Q: What surface does this antibody Fv cover on its target, an AlpA family transcriptional regulator?

The target is: MPNSSQDGDTLINKQTVSFKVGFGKTKLAEMVKNNQFPQPIRFSQNCIRWRLSEVNQWIEEQAATRNIQGGNE

The starting Fv is: VH: QVQLQESGGDLVKPGGSLRLSCAASGFTFSGYIMNWVRQAPGKGLEWLSSIDRDGDETNYADSVKGRFTISRDNAKNSLYLQMNSLRAEDTAVYYCARSSGYAGDYSQGDYWGQGTLVTVSS VL: QSALTQPPSASGSPGQSVTISCTGTSSDAEDFELVSWYQQHPGKAPKLMIYENSNRPSGVPDRFSGSKSGNTASLTVSGLQAEDEADYFCSSVYINNALVFGGGTKLTVL

Backbone model:
Amino acid sequence: MPNSSQDGDTLINKQTVSFKVGFGKTKLAEMVKNNQFPQPIRFSQNCIRWRLSEVNQWIEEQAATRNIQGGNE
Amino acid sequence: QVQLQESGGDLVKPGGSLRLSCAASGFTFSGYIMNWVRQAPGKGLEWLSSIDRDGDETNYADSVKGRFTISRDNAKNSLYLQMNSLRAEDTAVYYCARSSGYAGDYSQGDYWGQGTLVTVSS
Amino acid sequence: QSALTQPPSASGSPGQSVTISCTGTSSDAEDFELVSWYQQHPGKAPKLMIYENSNRPSGVPDRFSGSKSGNTASLTVSGLQAEDEADYFCSSVYINNALVFGGGTKLTVL
Repeated sequence: MPNSSQDGDTLINKQTVSFKVGFGKTKLAEMVKNNQFPQPIRFSQNCIRWRLSEVNQWIEEQAATRNIQGGNE
Repeated sequence: QVQLQESGGDLVKPGGSLRLSCAASGFTFSGYIMNWVRQAPGKGLEWLSSIDRDGDETNYADSVKGRFTISRDNAKNSLYLQMNSLRAEDTAVYYCARSSGYAGDYSQGDYWGQGTLVTVSS
Repeated sequence: QSALTQPPSASGSPGQSVTISCTGTSSDAEDFELVSWYQQHPGKAPKLMIYENSNRPSGVPDRFSGSKSGNTASLTVSGLQAEDEADYFCSSVYINNALVFGGGTKLTVL
């Protein structure tokens, strides 16, 4: 299982993403399906990973909407 | 600024029950996984339990599974730990902790409360 | 079995550098992705020093640095000062559990 991308970005699994963003794994899967969260890289059916930088960017985008309106949570 | 304040620590007899609370302020509480972590006197840190932002997914360390229940009330910005069937080895300082990094309040780092002491003794 | 392993102690003289290791077991190779480091002085709550392997929170001096290579993470404290004497813990998220802590390293400044 890869743990870093070829450009050195850290790859993180679903449990780590869940813990980092605060959503349970079922909710996270729903958000991915609905294009409400960055899409993972799929190395196989049972091996999916996210780029840490893309998750962090998503977090920053959510924080920016809080500052304007408090976001649509 | 982020603040976490534990309360409810007390002296209890073995077999007793106790409910800990953690009041949160200074951040969007409903956006974070919250944790309970304990530290027995002179020992290291032991993660006990976590709860997702909505309260739908909980996790427990084997040492407390079946005896402890984590819960949250997002309307009150509060985290709870119900502790049943307490044992002498549960004696520790109990911390609530926010995990690092949720989206709504993109702020670095996690935060810990000051802890509340639970003593289980005859 | 899935505990993070740290040396129980480390020491150095003022002004020198000390590195504390944190190693996941082989069965945890896919877990151990993002590592945090905490400093704890006696009687105080843990304070986050490093998150996501190498990032410092605001207010943590740059003489604290973190790195990770494979199944081993390292915290390096350079320019050692007396106030660096404390316990240091690593932590990471496990695939089957939420959060796991290492056993801690007592750093002594000689």

A: It covers the helix bearing Phe19 and Lys20, the loops on either side, and a patch running from Arg49 to Arg66. All structures and binding outcomes here are computed predictions, not assay measurements. Numbering is sequential along each chain; binder residues carry VH or VL, and unlabelled residues are the target's.

Q: The starting design is the current lead. What comes of changing VH glycine 101 to alanine, tyrosine 102 to tryptophan and tyrosine 106 to histidine?

A: Computed binding stays about level, so the lead stands. The pose shifts, with VH Trp102 lying against Phe19 where the tyrosine met Val21. VH Ile33 and VH Asn35 lose Phe19, which may cancel any gain.

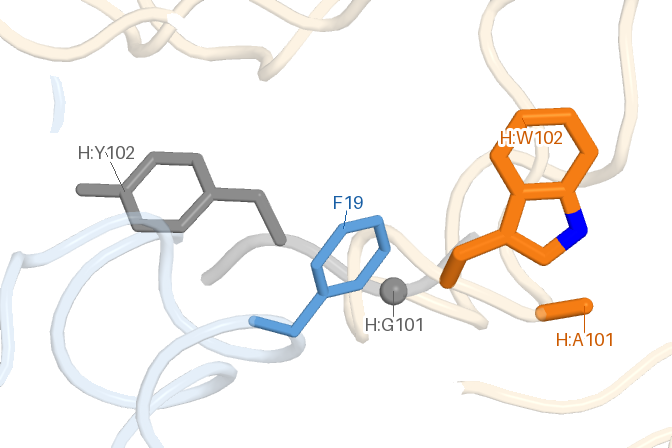
VH tyrosine 102 to tryptophan and glycine 101 to alanine are overlaid near Phe19, with old side chains gray, new ones orange and target residues blue. Dashes in these pictures mark polar contacts in a single prediction; the text follows the consensus of the predictions, so the two can differ.

Q: And VH tyrosine 106 to asparagine?

A: It is comparable by the score and is not kept. The tyrosine only grazes Asn56 and Arg66, and the asparagine finds no lasting contact, so little seems at stake.

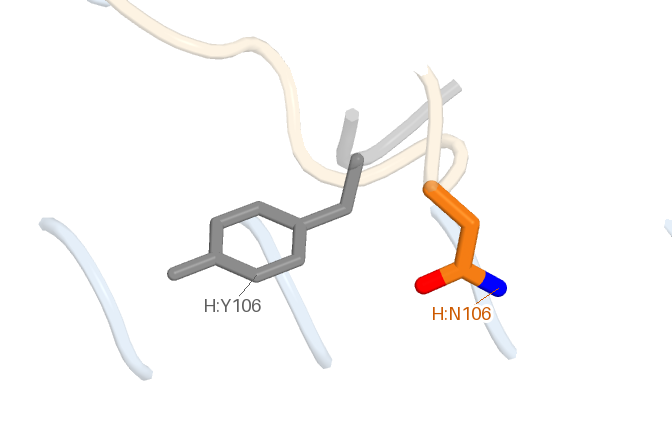
VH tyrosine 106 to asparagine is overlaid, with no target residue close enough to draw.

Q: What if that change comes with VH aspartate 105 to serine?

A: The pair is expected to make little difference, and the lead stays. VH 105 gives up its salt bridge to Arg66, while VL Glu30 gains one to Arg49, possibly compensating.

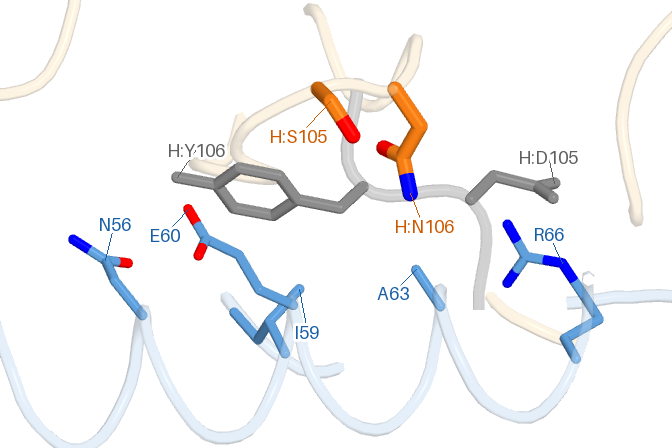
VH tyrosine 106 to asparagine and aspartate 105 to serine appear with Asn56, Glu60 and Arg66.

Q: How about VH glycine 31 to tyrosine with VL isoleucine 95 to histidine?

A: Computed binding hardly moves, and neither is adopted. VH Tyr31 rests against Arg66, but VL His95 loses faint contacts with Asn13 and Gln15, and VL Ala98 leaves Phe19.

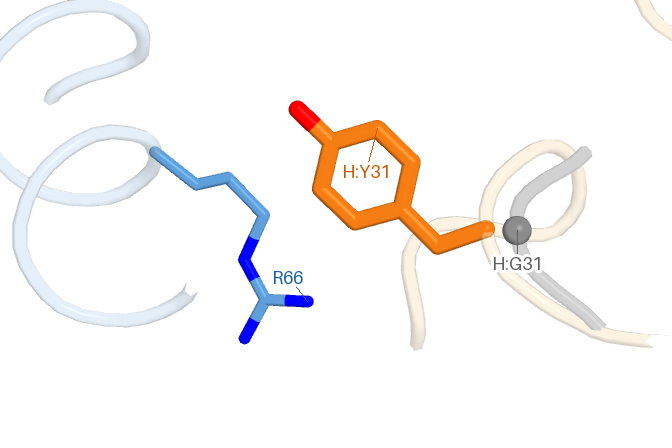
VH glycine 31 to tyrosine is shown beside Arg66.

Q: What about VH asparagine 35 to valine with VL aspartate 31 to lysine?

A: This round is about even by the score, leaving the lead unchanged. VH Val35 only brushes Phe19, which the asparagine sat against, and VL Lys31 loses a marginal contact with Asn13.

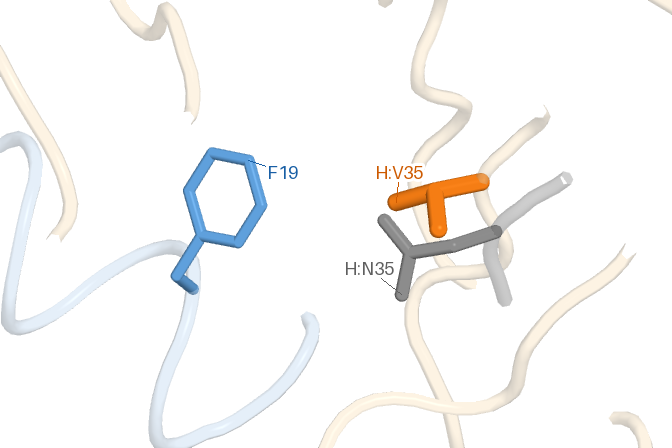
VH asparagine 35 to valine is shown beside Phe19.

Q: And VH alanine 103 to glycine with aspartate 105 to proline?

A: Computed binding goes down, so both are dropped. The original residues meet Ile59 and Arg66, respectively, but the variant cannot be placed reliably. Flexible glycine and rigid proline might reshape CDR-H3, though no contacts are available to support that.

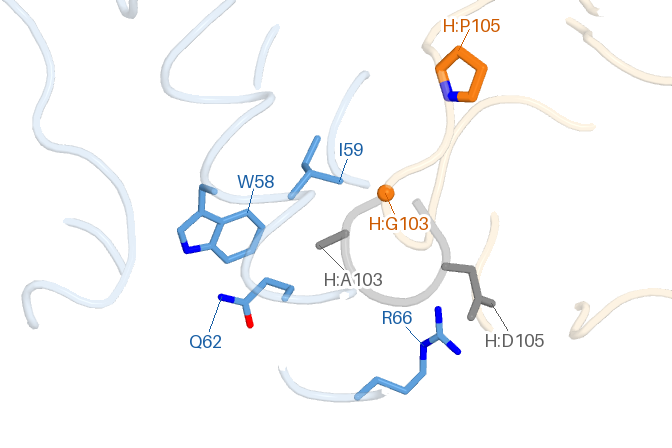
VH alanine 103 to glycine and aspartate 105 to proline appear with Ile59, Gln62 and Arg66.

Q: What happens with VL glutamate 33 to methionine and isoleucine 95 to threonine?

A: Computed binding goes up, making this the current lead. In CDR-L1, the glutamate hydrogen-bonds to Asn13 and Thr16 and pairs with Arg49. Methionine gives up those bonds but lies along Ile12, Asn13 and Arg49, while VL Glu30 takes over bonding to Asn13 and Arg49. That division of work may suit the patch, although VL Thr95, which skims Gln15, could also contribute.

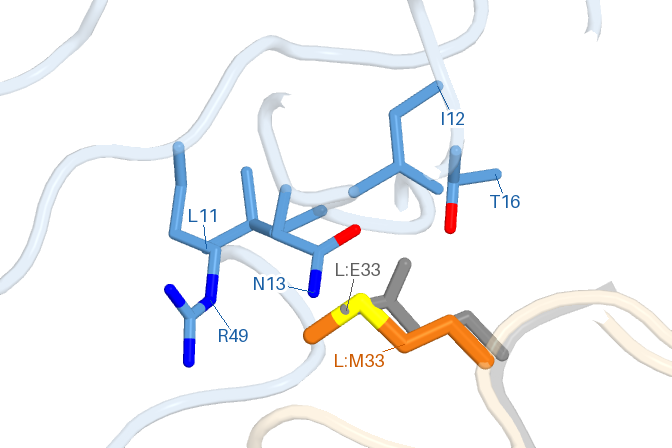
VL glutamate 33 to methionine appears with Ile12, Asn13, Thr16 and Arg49.

Q: And VH isoleucine 33 to leucine?

A: It is superior by the score and becomes the current lead. This CDR-H1 position keeps Phe19 and loses Gly22, while VH Ser50 gains contact with Phe19 and VL Leu99 loses it. Both side chains are hydrophobic and equal in size, so leucine's different branching probably fits the ring better.

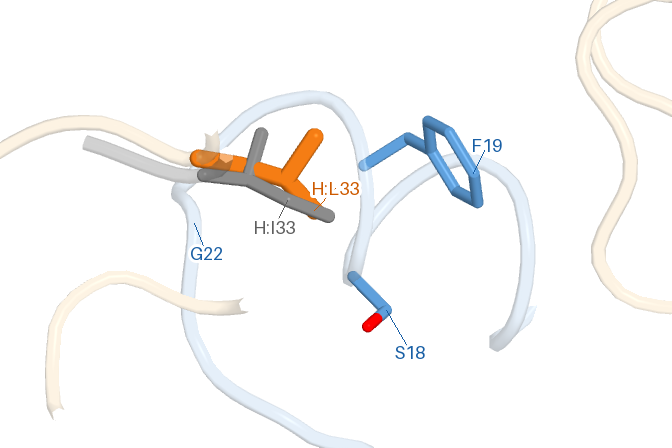
VH isoleucine 33 to leucine appears with Ser18, Phe19 and Gly22.

Q: What about VL methionine 33 to glutamate, threonine 95 to arginine and asparagine 97 to arginine?

A: Together they are expected to hurt, and are set aside. VL Glu33 recovers its polar bonds, VL Arg95 just reaches Gln15, and VL Arg97 trades a hydrogen bond with Lys25 for bonds to Gln15 and Ser18. Polar groups must shed water to bind, so these bonds may not repay their cost.

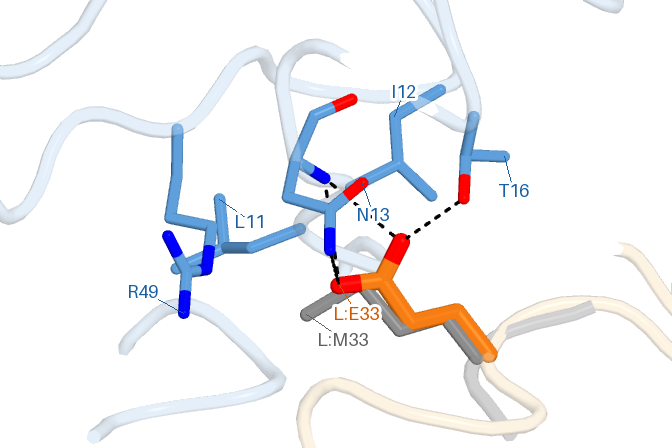
VL methionine 33 to glutamate appears with Ile12, Asn13, Thr16 and Arg49.

Q: How do VL methionine 33 to phenylalanine and glutamate 52 to phenylalanine fare?

A: The variant is inferior by the score, so the lead holds. The pose shifts, with VL Phe33 reaching Pro2 and Asn3, and VL Phe52 spreading over Thr10, Ile12, Thr16 and Leu52. That packing may not make up for the glutamate's lost salt bridge to Lys20 and hydrogen bond to Asn56.

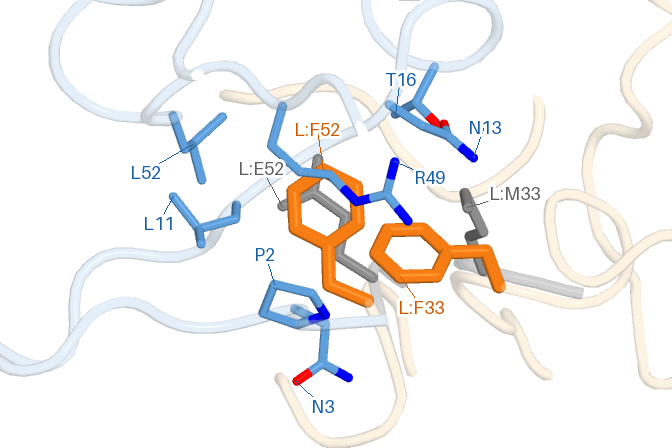
VL methionine 33 to phenylalanine and glutamate 52 to phenylalanine are overlaid near Pro2, Asn3, Thr16 and Leu52.

Q: And VH alanine 103 to serine, with VL asparagine 55 to lysine and tyrosine 94 to glycine?

A: This set is expected to help, and all three enter the current lead. Where alanine grazed Lys20 and Ile59, VH Ser103 hydrogen-bonds to Glu60. VL Lys55 lightly meets Asn56, VL 94 still brushes Gln15, and VH Leu33 picks up Gly22. The serine's bond is a plausible contributor, but its effect is not isolated.

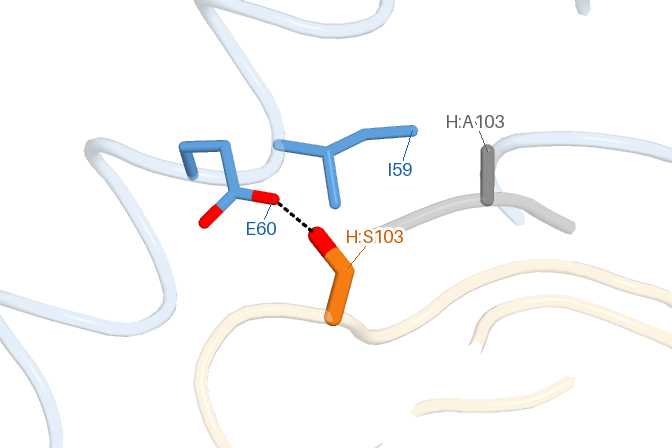
VH alanine 103 to serine is overlaid near Ile59 and Glu60.

Q: What comes of VH leucine 33 to serine with VL glutamate 30 to histidine?

A: Computed binding goes down sharply, and both are discarded. The small serine scarcely reaches Phe19 and Gly22. The histidine rests on Met1, abandoning the glutamate's bonds to Asn13, Gln15 and Arg49. Either loss could be responsible.

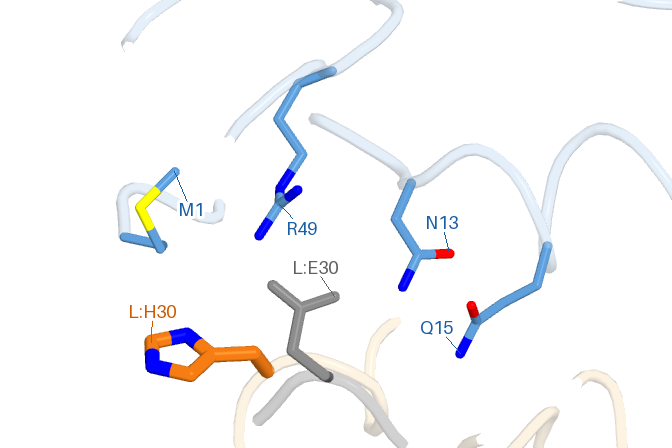
VL glutamate 30 to histidine appears with Met1, Asn13, Gln15 and Arg49.

Q: How about VH leucine 33 to threonine, with VL methionine 33 to glutamate and lysine 55 to asparagine?

A: The result is far inferior by the score, so the lead stays. VH Thr33 keeps Phe19 and bonds to its backbone but loses Gly22. VL Glu33 regains its polar partners while VL Glu30 loses a bond to Asn13, and VL Asn55 has no stable contact. The bond from VH Ser103 to Glu60 also goes. Making both positions 33 polar may be costly.

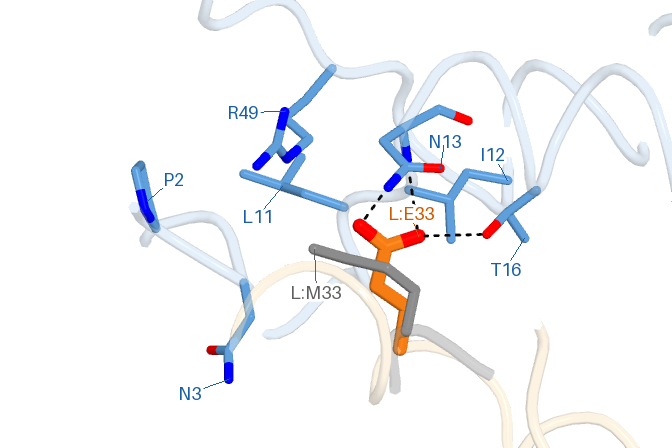
VL methionine 33 to glutamate appears with Asn3, Ile12, Asn13 and Arg49.

Q: And VH glycine 104 to asparagine?

A: Computed binding is essentially unchanged, and glycine stays. The glycine skims Glu60, whereas asparagine hydrogen-bonds to Asn56. VL Lys68 loses its bond to Asn3, perhaps offsetting that.

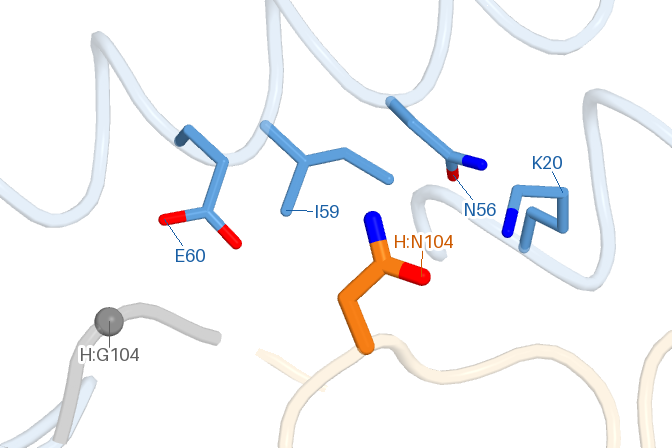
VH glycine 104 to asparagine is overlaid near Lys20, Asn56 and Glu60.

Q: What about VH threonine 28 to lysine?

A: It is expected to be neutral and is not carried forward. Lysine turns a glancing contact with Glu73 into packing, but VH Ser103 loses Glu60 and VH Asp52 loses Phe23.

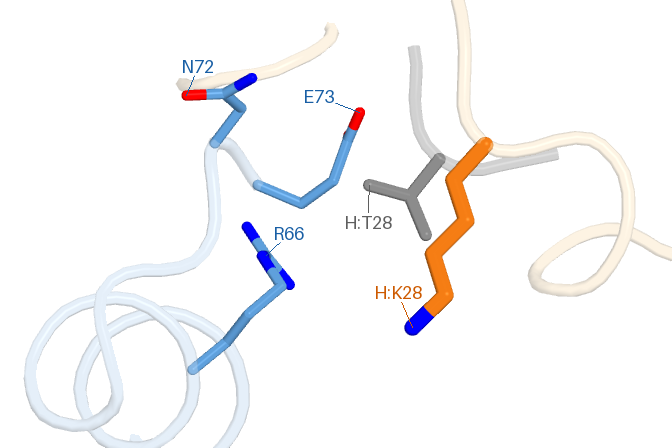
VH threonine 28 to lysine appears with Arg66, Asn72 and Glu73.

Q: And VH serine 103 to aspartate with VL glutamate 52 to tyrosine?

A: They are expected to hurt badly, so neither is kept. VH Asp103 makes a backbone hydrogen bond with Arg66 but loses Glu60, whose like charge may repel it. VL Tyr52 leans on Lys20 without the salt bridge or the bond to Asn56.

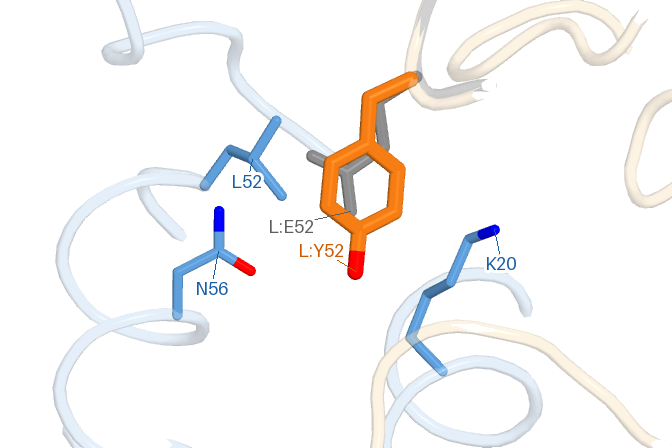
VL glutamate 52 to tyrosine appears with Lys20, Leu52 and Asn56.

Q: What happens with VH phenylalanine 27 to arginine, plus VL glutamate 52 to tyrosine and threonine 95 to serine?

A: Computed binding goes down steeply, and the lead stands. VL Tyr52 hydrogen-bonds to Lys20 but lacks the glutamate's charge and its contacts with Leu52 and Asn56. The other two positions hardly meet the target before or after, which suggests VL 52 matters, though losing VH Phe27 could also disturb its own loop.

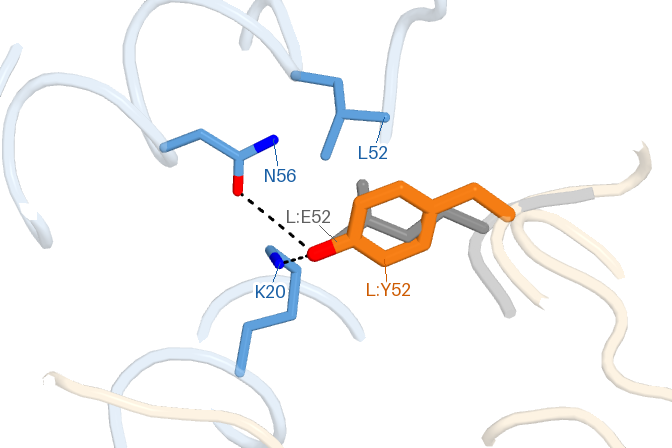
VL glutamate 52 to tyrosine is shown beside Lys20, Leu52 and Asn56.

Q: Which design is best overall?

A: The current lead, whose predicted binding is far better than the start's, with a confidently modelled interface. It carries VH Leu33, VH Ser103, VL Met33, VL Lys55, VL Gly94 and VL Thr95.

Its sequence is: VH: QVQLQESGGDLVKPGGSLRLSCAASGFTFSGYLMNWVRQAPGKGLEWLSSIDRDGDETNYADSVKGRFTISRDNAKNSLYLQMNSLRAEDTAVYYCARSSGYSGDYSQGDYWGQGTLVTVSS VL: QSALTQPPSASGSPGQSVTISCTGTSSDAEDFMLVSWYQQHPGKAPKLMIYENSKRPSGVPDRFSGSKSGNTASLTVSGLQAEDEADYFCSSVGTNNALVFGGGTKLTVL

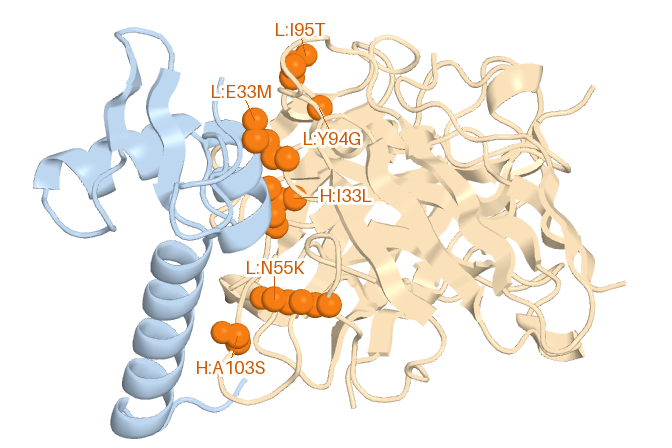
The whole final complex shows the target pale blue, the binder pale orange and side chains that differ from the start as orange spheres.

Q: So what does this target want from a binder?

A: The predictions favor hydrophobic cover for Phe19, from VL Val93, VL Leu99 and VH Leu33, the only change shown to help alone. VH Asp52, VH Arg53 and VH Glu57 hold the backbone from Gly22 to Lys25, though none is varied.

From grouped changes, and so less certainly, they favor flexible, nonpolar methionine at VL 33 beside Ile12, glutamate at VL 30 for Asn13 and Arg49, glutamate at VL 52 for Lys20 and Asn56, and a small hydrogen-bond donor at VH 103 for Glu60. They disfavor variants with small polar residues at VH 33, aromatics at VL 52, an acid at VH 103, or glycine and proline together at VH 103 and VH 105. Extra contacts at the rim, around Arg66 or Glu73, bring no predicted gain.